# Substitutions in a minibinder against a DUF2190 family protein

The target is a DUF2190 family protein from Rhodospirillales, possibly a single domain of it.

Target sequence: MSTQIPCDADGVPIPALRLKPGGGHALAVTAASGRIGPFDPETCVVTVFATGPVLLRSGAATVTAAAGDHFFPEGVYATLSLGGAKNGRHTHLAAVRATADCLLYVSEME

Starting binder: GKIIFVKNIEEAKEIAREKLKKLREKVKGLNVAVSFDIELDGEIFNVNATMKKDGKITFEIHNDDKIYFIEE

Every structure and effect described here comes from prediction, and none has been measured.

## Trial 1: asparagine in place of Lys2, isoleucine in place of Val32, threonine in place of Ala33

These substitutions, applied to the starting design, yield a binder predicted to be tighter, and it becomes the incumbent. Position 2 makes no lasting contact, and position 32 only grazes the target's Ala26. Thr33, in the binder's first strand, keeps alanine's backbone hydrogen bonds to the target's Ala26 and Ala28 and its packing against Leu27.

Elsewhere, the binder's Ile67 settles against the target's Thr62, while its Leu23, Lys26 and Val27 lose some packing. Isoleucine and threonine both favor strands and may steady the pairing, but no single substitution can be credited.

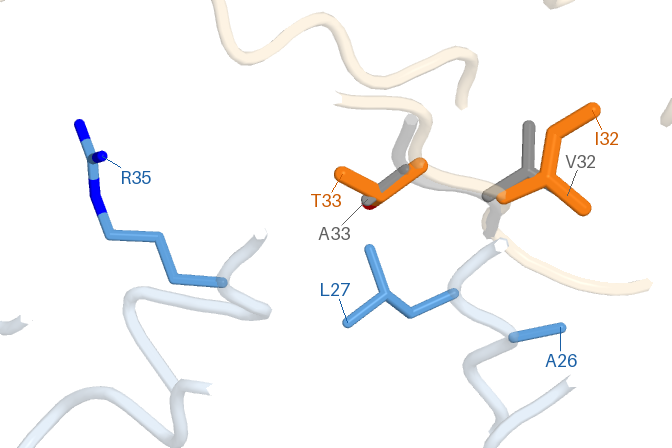
Threonine in place of Ala33 and isoleucine in place of Val32 near the target's Ala26, Leu27 and Arg35, with old side chains gray, new ones orange and target residues blue. Dashes in these pictures mark polar contacts in a single prediction; the discussion ignores those that don't recur across predictions.

## Trial 2: alanine in place of Thr33, aspartate in place of Glu60, phenylalanine in place of His62

This variant's predicted affinity seems about the same as the incumbent's, so the incumbent stays. Ala33 keeps the backbone pairing but no longer packs against the target's Leu27. On the binder's third strand, Asp60 preserves the salt bridge to the target's Arg35, and Phe62 lies against that arginine without histidine's hydrogen bond. Threonine at 33 appears dispensable, at least in this combination.

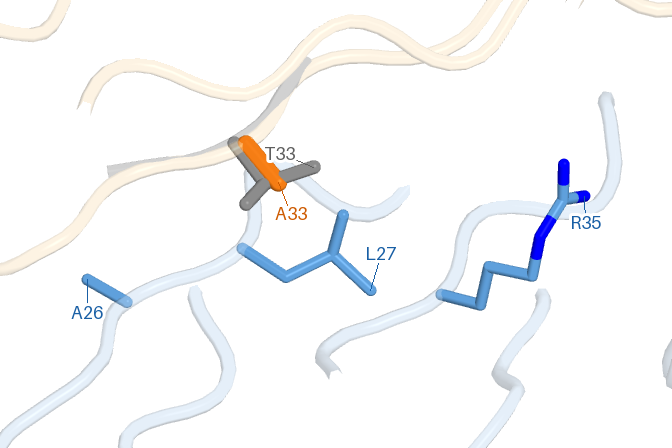
Alanine in place of Thr33, with the target's Ala26, Leu27 and Arg35.

## Trial 3: asparagine in place of Phe36, serine in place of Asn46

Grafting this pair onto the incumbent loosens its predicted grip. Asn46, on the binder's second strand, hydrogen-bonds to the backbone of the target's Ser33, and the shorter serine loses that bond. Position 36 hardly meets the target with either residue, though removing a large hydrophobic side chain could unsettle the binder's own fold.

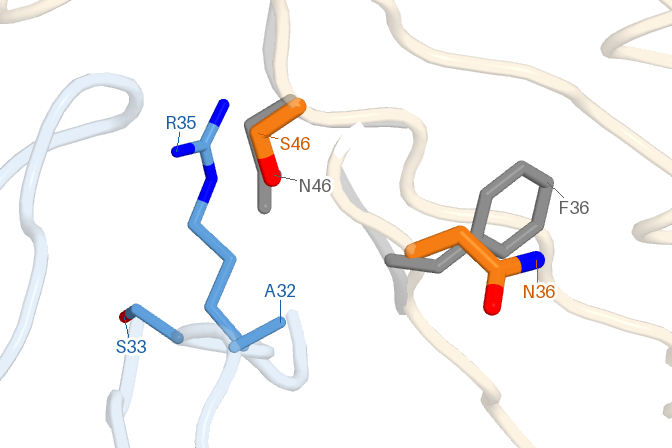
Serine in place of Asn46 and asparagine in place of Phe36, with the target's Ala32, Ser33 and Arg35.

## Trial 4: tryptophan in place of Leu23, leucine in place of Phe36, threonine in place of Asp64

Should these substitutions be made, recognition of the target is expected to deteriorate sharply. Trp23, on the binder's helix, packs against the target's Ala28 and Leu103, which leucine only brushes. However, the binder's Asn31 loses its hydrogen bonds to the target's Gly24 and its packing on His25. Positions 36 and 64 remain marginal contacts. The bulky indole may be levering one end of the strand pairing open.

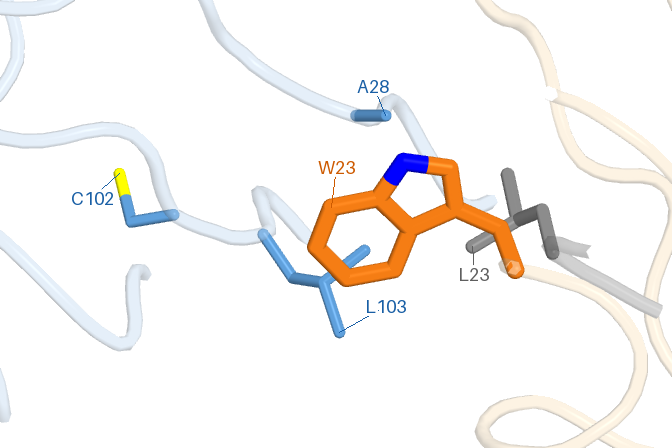
Tryptophan in place of Leu23, with the target's Ala28, Cys102 and Leu103.

## Trial 5: asparagine in place of Asp64, serine in place of Asp65

In predicted binding, this variant is essentially unchanged. Both positions lie in a binder loop that skims the target's Thr62, before and after. Removing two negative charges makes little difference, as one would expect of aspartates with no salt bridge to the target.

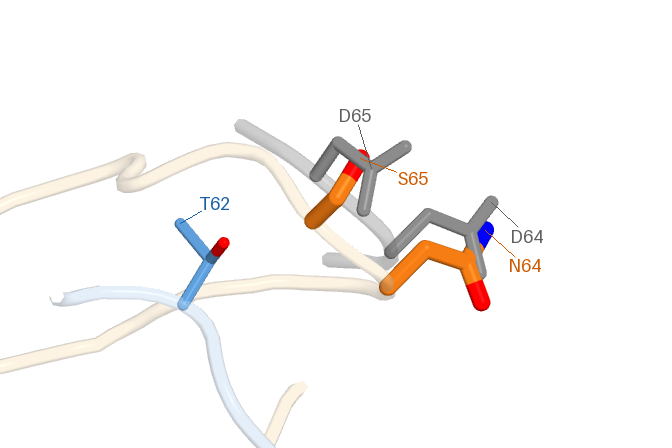
Asparagine in place of Asp64 and serine in place of Asp65, with the target's Thr62.

## Trial 6: isoleucine in place of Leu23, serine in place of Thr33

Applied to the incumbent, these substitutions yield a looser binder in the prediction. Ile23 adds packing against the target's Ala28 and Leu103, and Ser33 retains threonine's contacts, so the contacts do not explain the loss. Isoleucine suits a helix less well than leucine, and serine suits a strand less well than threonine; either could matter.

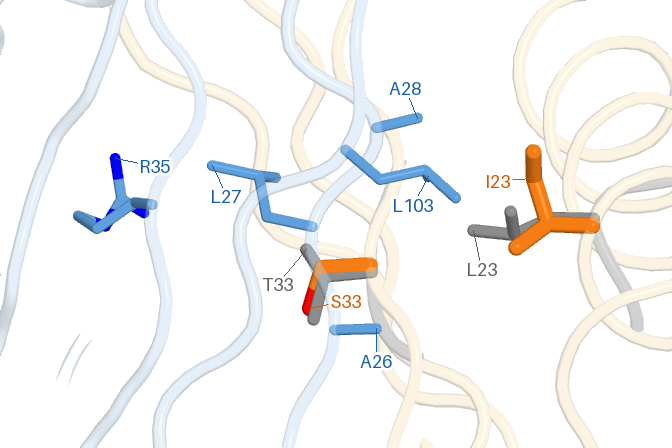
Serine in place of Thr33 and isoleucine in place of Leu23, with the target's Ala26, Leu27, Ala28, Arg35 and Leu103.

## Trial 7: methionine in place of Gly1, methionine in place of Leu23

The double methionine variant appears to match the incumbent in computed affinity, and is not kept. The binder's first residue gives up a glancing contact with the target's Ala31, while Met23 spreads across the target's Ala26, Leu27 and Ala28. A flexible, helix-friendly side chain evidently fits here, but its extra packing brings no net gain.

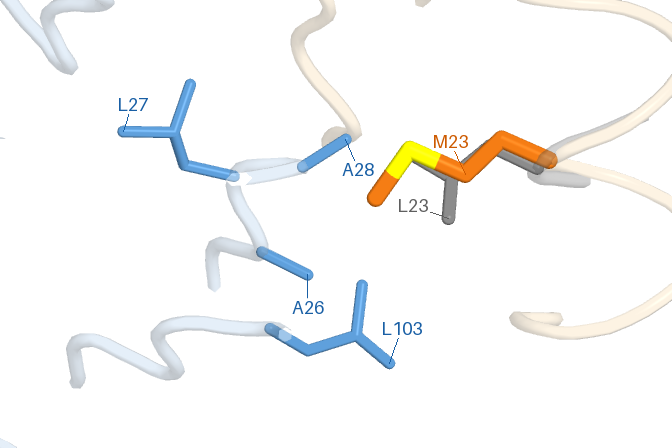
Methionine in place of Leu23, with the target's Ala26, Leu27, Ala28 and Leu103.

## Trial 8: glutamine in place of Phe36, leucine in place of Asn48, arginine in place of Glu60

Grafted onto the incumbent, these substitutions greatly weaken its modelled grip. Leu48, on the second strand, packs against the target's Gly34 and Arg35 but cannot make asparagine's hydrogen bond to the Arg35 backbone. Arg60 replaces the salt bridge to that same arginine with a nearby like charge. Both are plausible penalties, and Gln36, though still barely in contact, may add a cost within the binder.

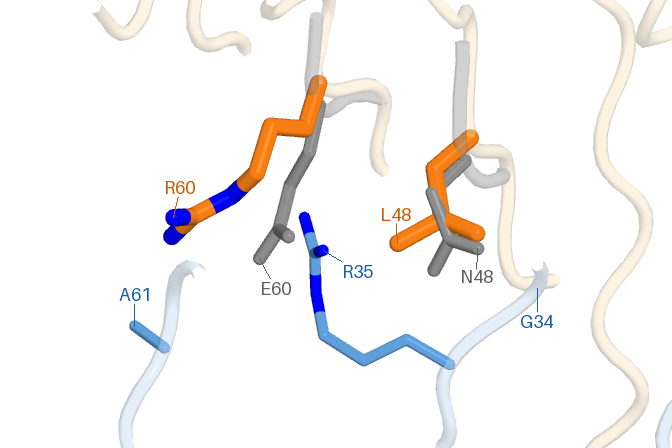
Leucine in place of Asn48 and arginine in place of Glu60, with the target's Gly34, Arg35 and Ala61.

## Trial 9: valine in place of Gly1, tyrosine in place of Asn31, glutamate in place of Ser35

If these substitutions are made, predicted recognition falls off steeply. Val1 has no steady contact. Tyr31 keeps the strand pairing but loses asparagine's side-chain hydrogen bonds to the target backbone around Gly24. Glu35 trades serine's bond to the target's Ser33 for bonds to Thr30, and packs along Ala32, Ser33 and Gly34. Fitting a long, charged side chain against this loop may cost more than those contacts return.

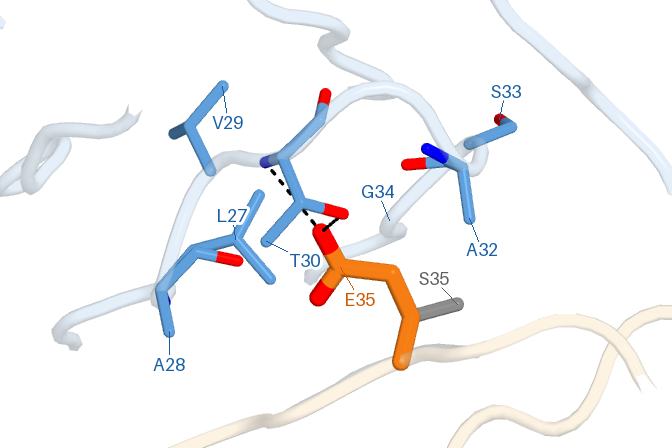
Glutamate in place of Ser35, with the target's Leu27 to Thr30 and Ala32 to Gly34.

## Trial 10: glutamate in place of Ser35, serine in place of Asn46

As for binding, this variant is predicted to be badly impaired. Glu35 now forms a salt bridge with the target's Arg35, but both substituted positions lose their hydrogen bonds to the backbone of the target's Ser33. Glutamate at 35 has appeared in two large losses and serine at 46 in two losses, which casts suspicion on both without isolating either.

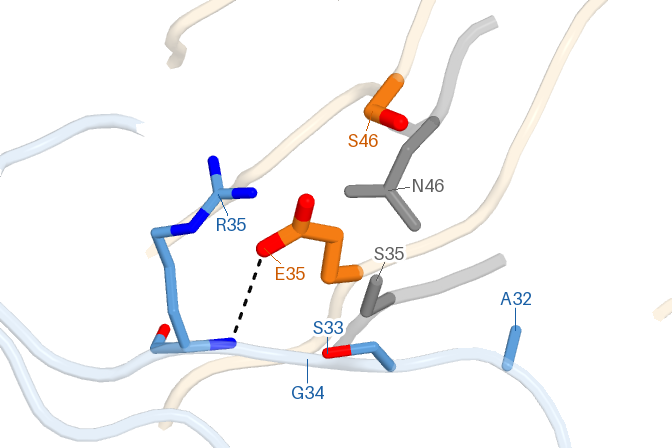
Glutamate in place of Ser35 and serine in place of Asn46, with the target's Ala32 to Arg35.

## Trial 11: isoleucine in place of Leu23, asparagine in place of Asp37

This pair, applied to the incumbent, yields a binder computed to be weaker. Ile23 again packs against the target's Ala28 and Leu103, while position 37 still only brushes the target's Ala32. No lost contact accounts for the result. Isoleucine is shared with trial 6, suggesting that its branching close to the backbone sits poorly in this helix.

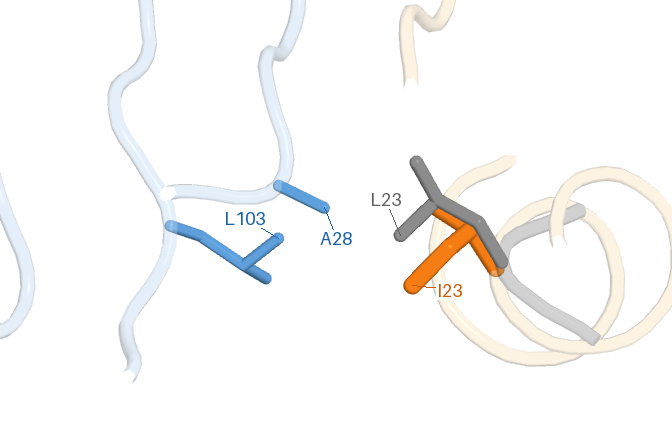
Isoleucine in place of Leu23, with the target's Ala28 and Leu103.

## Trial 12: glutamate in place of Lys53, serine in place of His62

The variant's predicted affinity is, it seems, level with the incumbent's, and the incumbent stands. Position 53, in a binder loop, grazes the target's Gly22 with either charge. Ser62 gives up histidine's hydrogen bond and packing with the target's Arg35, so those contacts probably contribute little.

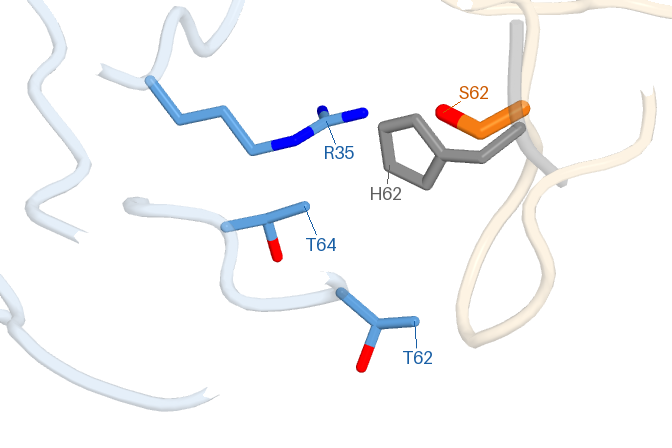
Serine in place of His62, with the target's Arg35, Thr62 and Thr64.

## Trial 13: proline in place of Ser35, arginine in place of Lys53

Grafting these two onto the incumbent improves its predicted grip, and this design becomes the new incumbent. Pro35 gives up serine's hydrogen bond but nestles among the target's Leu27, Ala28, Ala32, Ser33 and Gly34. The binder's Asn48 gains a bond to the target's Ser33 backbone, its Asp37 packs against the target's Ala32, and Arg53 rests on the target's Gly22.

A compact, nonpolar ring plausibly suits this corner, where the target's strand gives way to a loop of small residues. This trial alone cannot separate its effect from the arginine's.

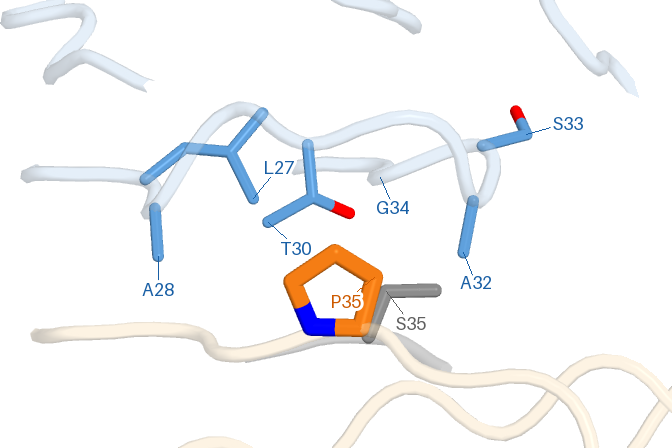
Proline in place of Ser35, with the target's Leu27, Ala28, Thr30, Ala32, Ser33 and Gly34.

## Trial 14: proline in place of Lys28, tyrosine in place of Leu30, lysine in place of Thr50

Should these be introduced, recognition is expected to continue much as before, so they are not carried forward. Position 28 stays clear of the target. In the same binder loop, Tyr30 extends leucine's contacts with the target's Gly24 and Tyr105 to His25 and Ala26. Lys50 newly hydrogen-bonds to the backbone of the target's Arg35 and Gly37. The cost of ordering a flexible lysine may offset some of that gain.

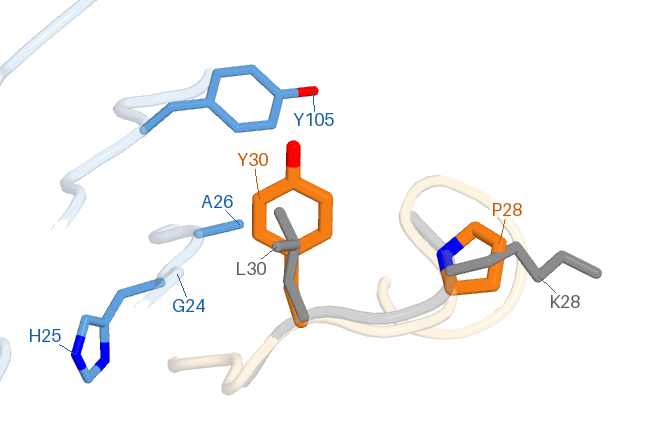
Tyrosine in place of Leu30 and proline in place of Lys28, with the target's Gly24, His25, Ala26 and Tyr105.

## Trial 15: phenylalanine in place of Leu30, phenylalanine in place of Asp37, aspartate in place of Glu60

Predicted binding is impaired in this variant. Phe30 covers the same target residues as tyrosine, Phe37 adds the target's Ala31 to its contact with Ala32, and Asp60 keeps the salt bridge. The contacts offer no explanation. Since an aromatic at 30 and aspartate at 60 have each appeared in neutral trials, Phe37 is the tentative suspect.

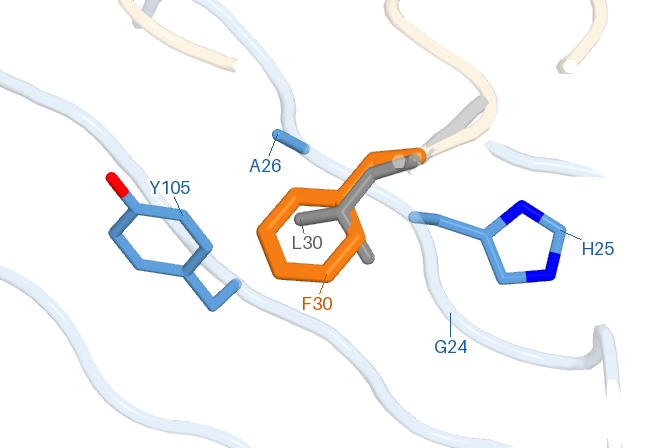
Phenylalanine in place of Leu30, with the target's Gly24, His25, Ala26 and Tyr105.

## Trial 16: glutamine in place of Thr33, lysine in place of Pro35, phenylalanine in place of His62

Applied to the incumbent, these substitutions yield a far looser binder by prediction. The complex cannot be modelled with confidence, so no new contacts can be assigned. Phe62 was tolerated in trial 2, which points toward the first strand, where long polar side chains replace two compact ones that pack against the target's Leu27.

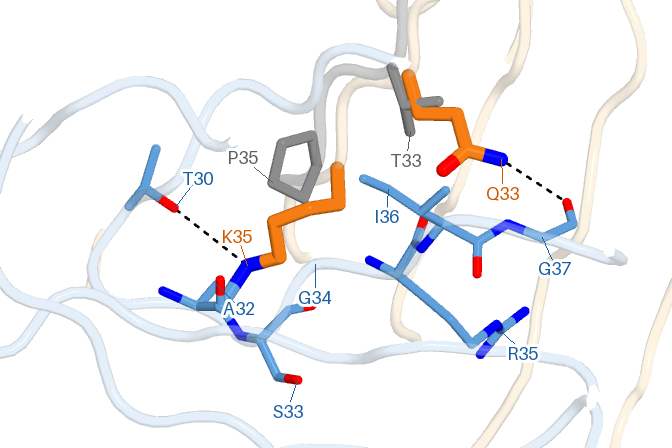
Lysine in place of Pro35 and glutamine in place of Thr33, with the target's Thr30 and Ala32 to Gly37.

## Trial 17: lysine in place of Arg53, glutamate in place of His62

This variant's computed affinity appears no different from the incumbent's, and it is set aside. Lys53 draws back from the target's Gly22, and Glu62 exchanges histidine's hydrogen bond and packing for a salt bridge with the target's Arg35. Unless the two effects cancel, the arginine at 53 is dispensable, making proline the likelier source of the gain in trial 13.

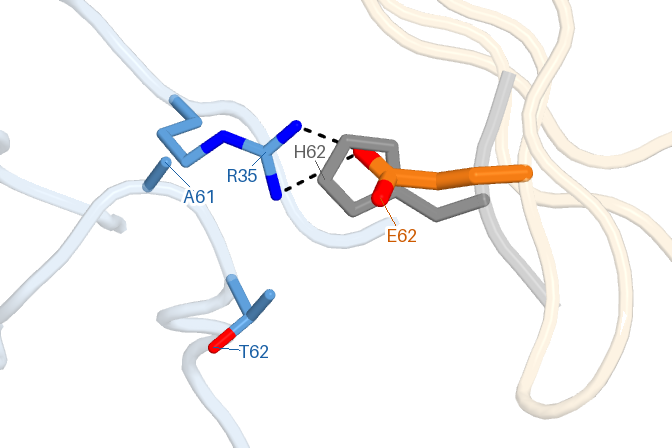
Glutamate in place of His62, with the target's Arg35, Ala61 and Thr62.

## Trial 18: alanine in place of Val34, glycine in place of Glu60

Grafting these onto the incumbent leaves its predicted grip about the same, and the incumbent remains. Ala34 loses a faint contact with the target's Ala28, and Gly60 removes the salt bridge to the target's Arg35 altogether. That bridge therefore seems optional. Its absence alone is unlikely to explain trial 8, leaving charge repulsion and the changes at 36 and 48 as candidates.

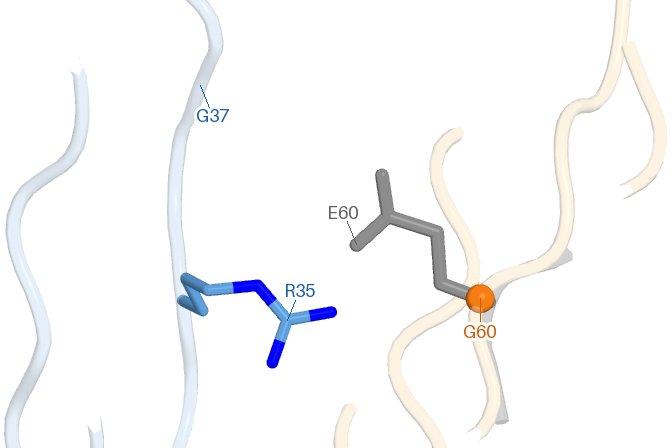
Glycine in place of Glu60, with the target's Arg35 and Gly37.

## Trial 19: alanine in place of Val27, tyrosine in place of Leu30, lysine in place of Thr50

With these substitutions made, predicted recognition continues essentially unaltered. Ala27, in the loop after the binder's helix, loses valine's light contacts with the target's Leu103 and Tyr105. Tyr30 and Lys50 reproduce their added contacts from trial 14, again with no net benefit.

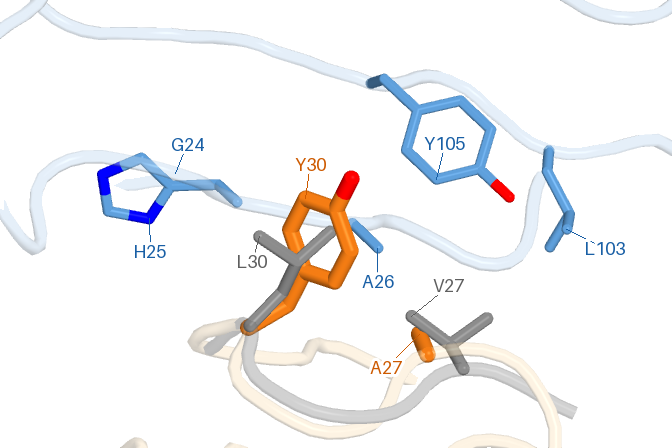
Tyrosine in place of Leu30 and alanine in place of Val27, with the target's Gly24, His25, Ala26, Leu103 and Tyr105.

## The best design and what the target wants

The best design is the incumbent from trial 13, carrying Asn2, Ile32, Thr33, Pro35 and Arg53. It is predicted to bind far better than the starting design, with a confidently modelled interface.

Final binder: GNIIFVKNIEEAKEIAREKLKKLREKVKGLNITVPFDIELDGEIFNVNATMKRDGKITFEIHNDDKIYFIEE

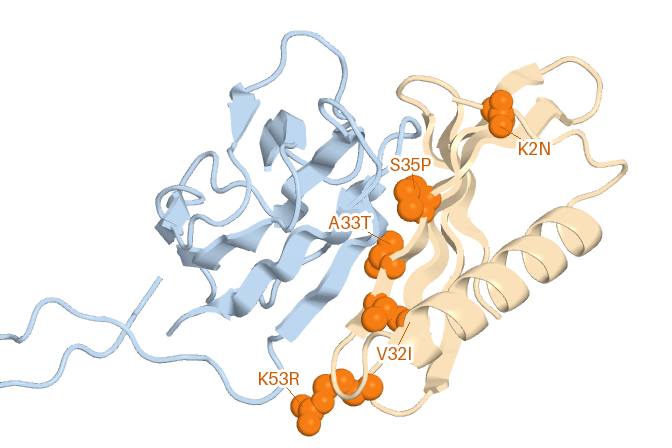
The final complex, with the target pale blue, the binder pale orange and side chains that differ from the start as orange spheres.

The predictions favor a binder strand that pairs, through positions 31 and 33, with the target's backbone at Gly24, Ala26 and Ala28. They favor asparagine at 31, a small residue such as threonine or alanine at 33, and proline at 35 to fill the corner between the target's Leu27 and Gly34. On the next binder strand, asparagines at 46 and 48 supply hydrogen bonds to the backbone of the target's Ser33 and Arg35. At the margins, the binder's Leu30 lies against the target's Tyr105, and its Ile67 against the target's Ala61 and Thr62.

Binder positions 53, 62, 64 and 65 appear permissive, as does 60 short of a positive charge facing the target's Arg35. Although substitutions were always tested in combination, the predictions argue against long or charged side chains at 33 and 35, isoleucine or tryptophan at 23, and replacing Phe36 or the asparagines at 31, 46 and 48. Added contacts often bring no predicted gain, and the designs that fare best keep the backbone hydrogen bonds intact, with compact side chains fitted around them.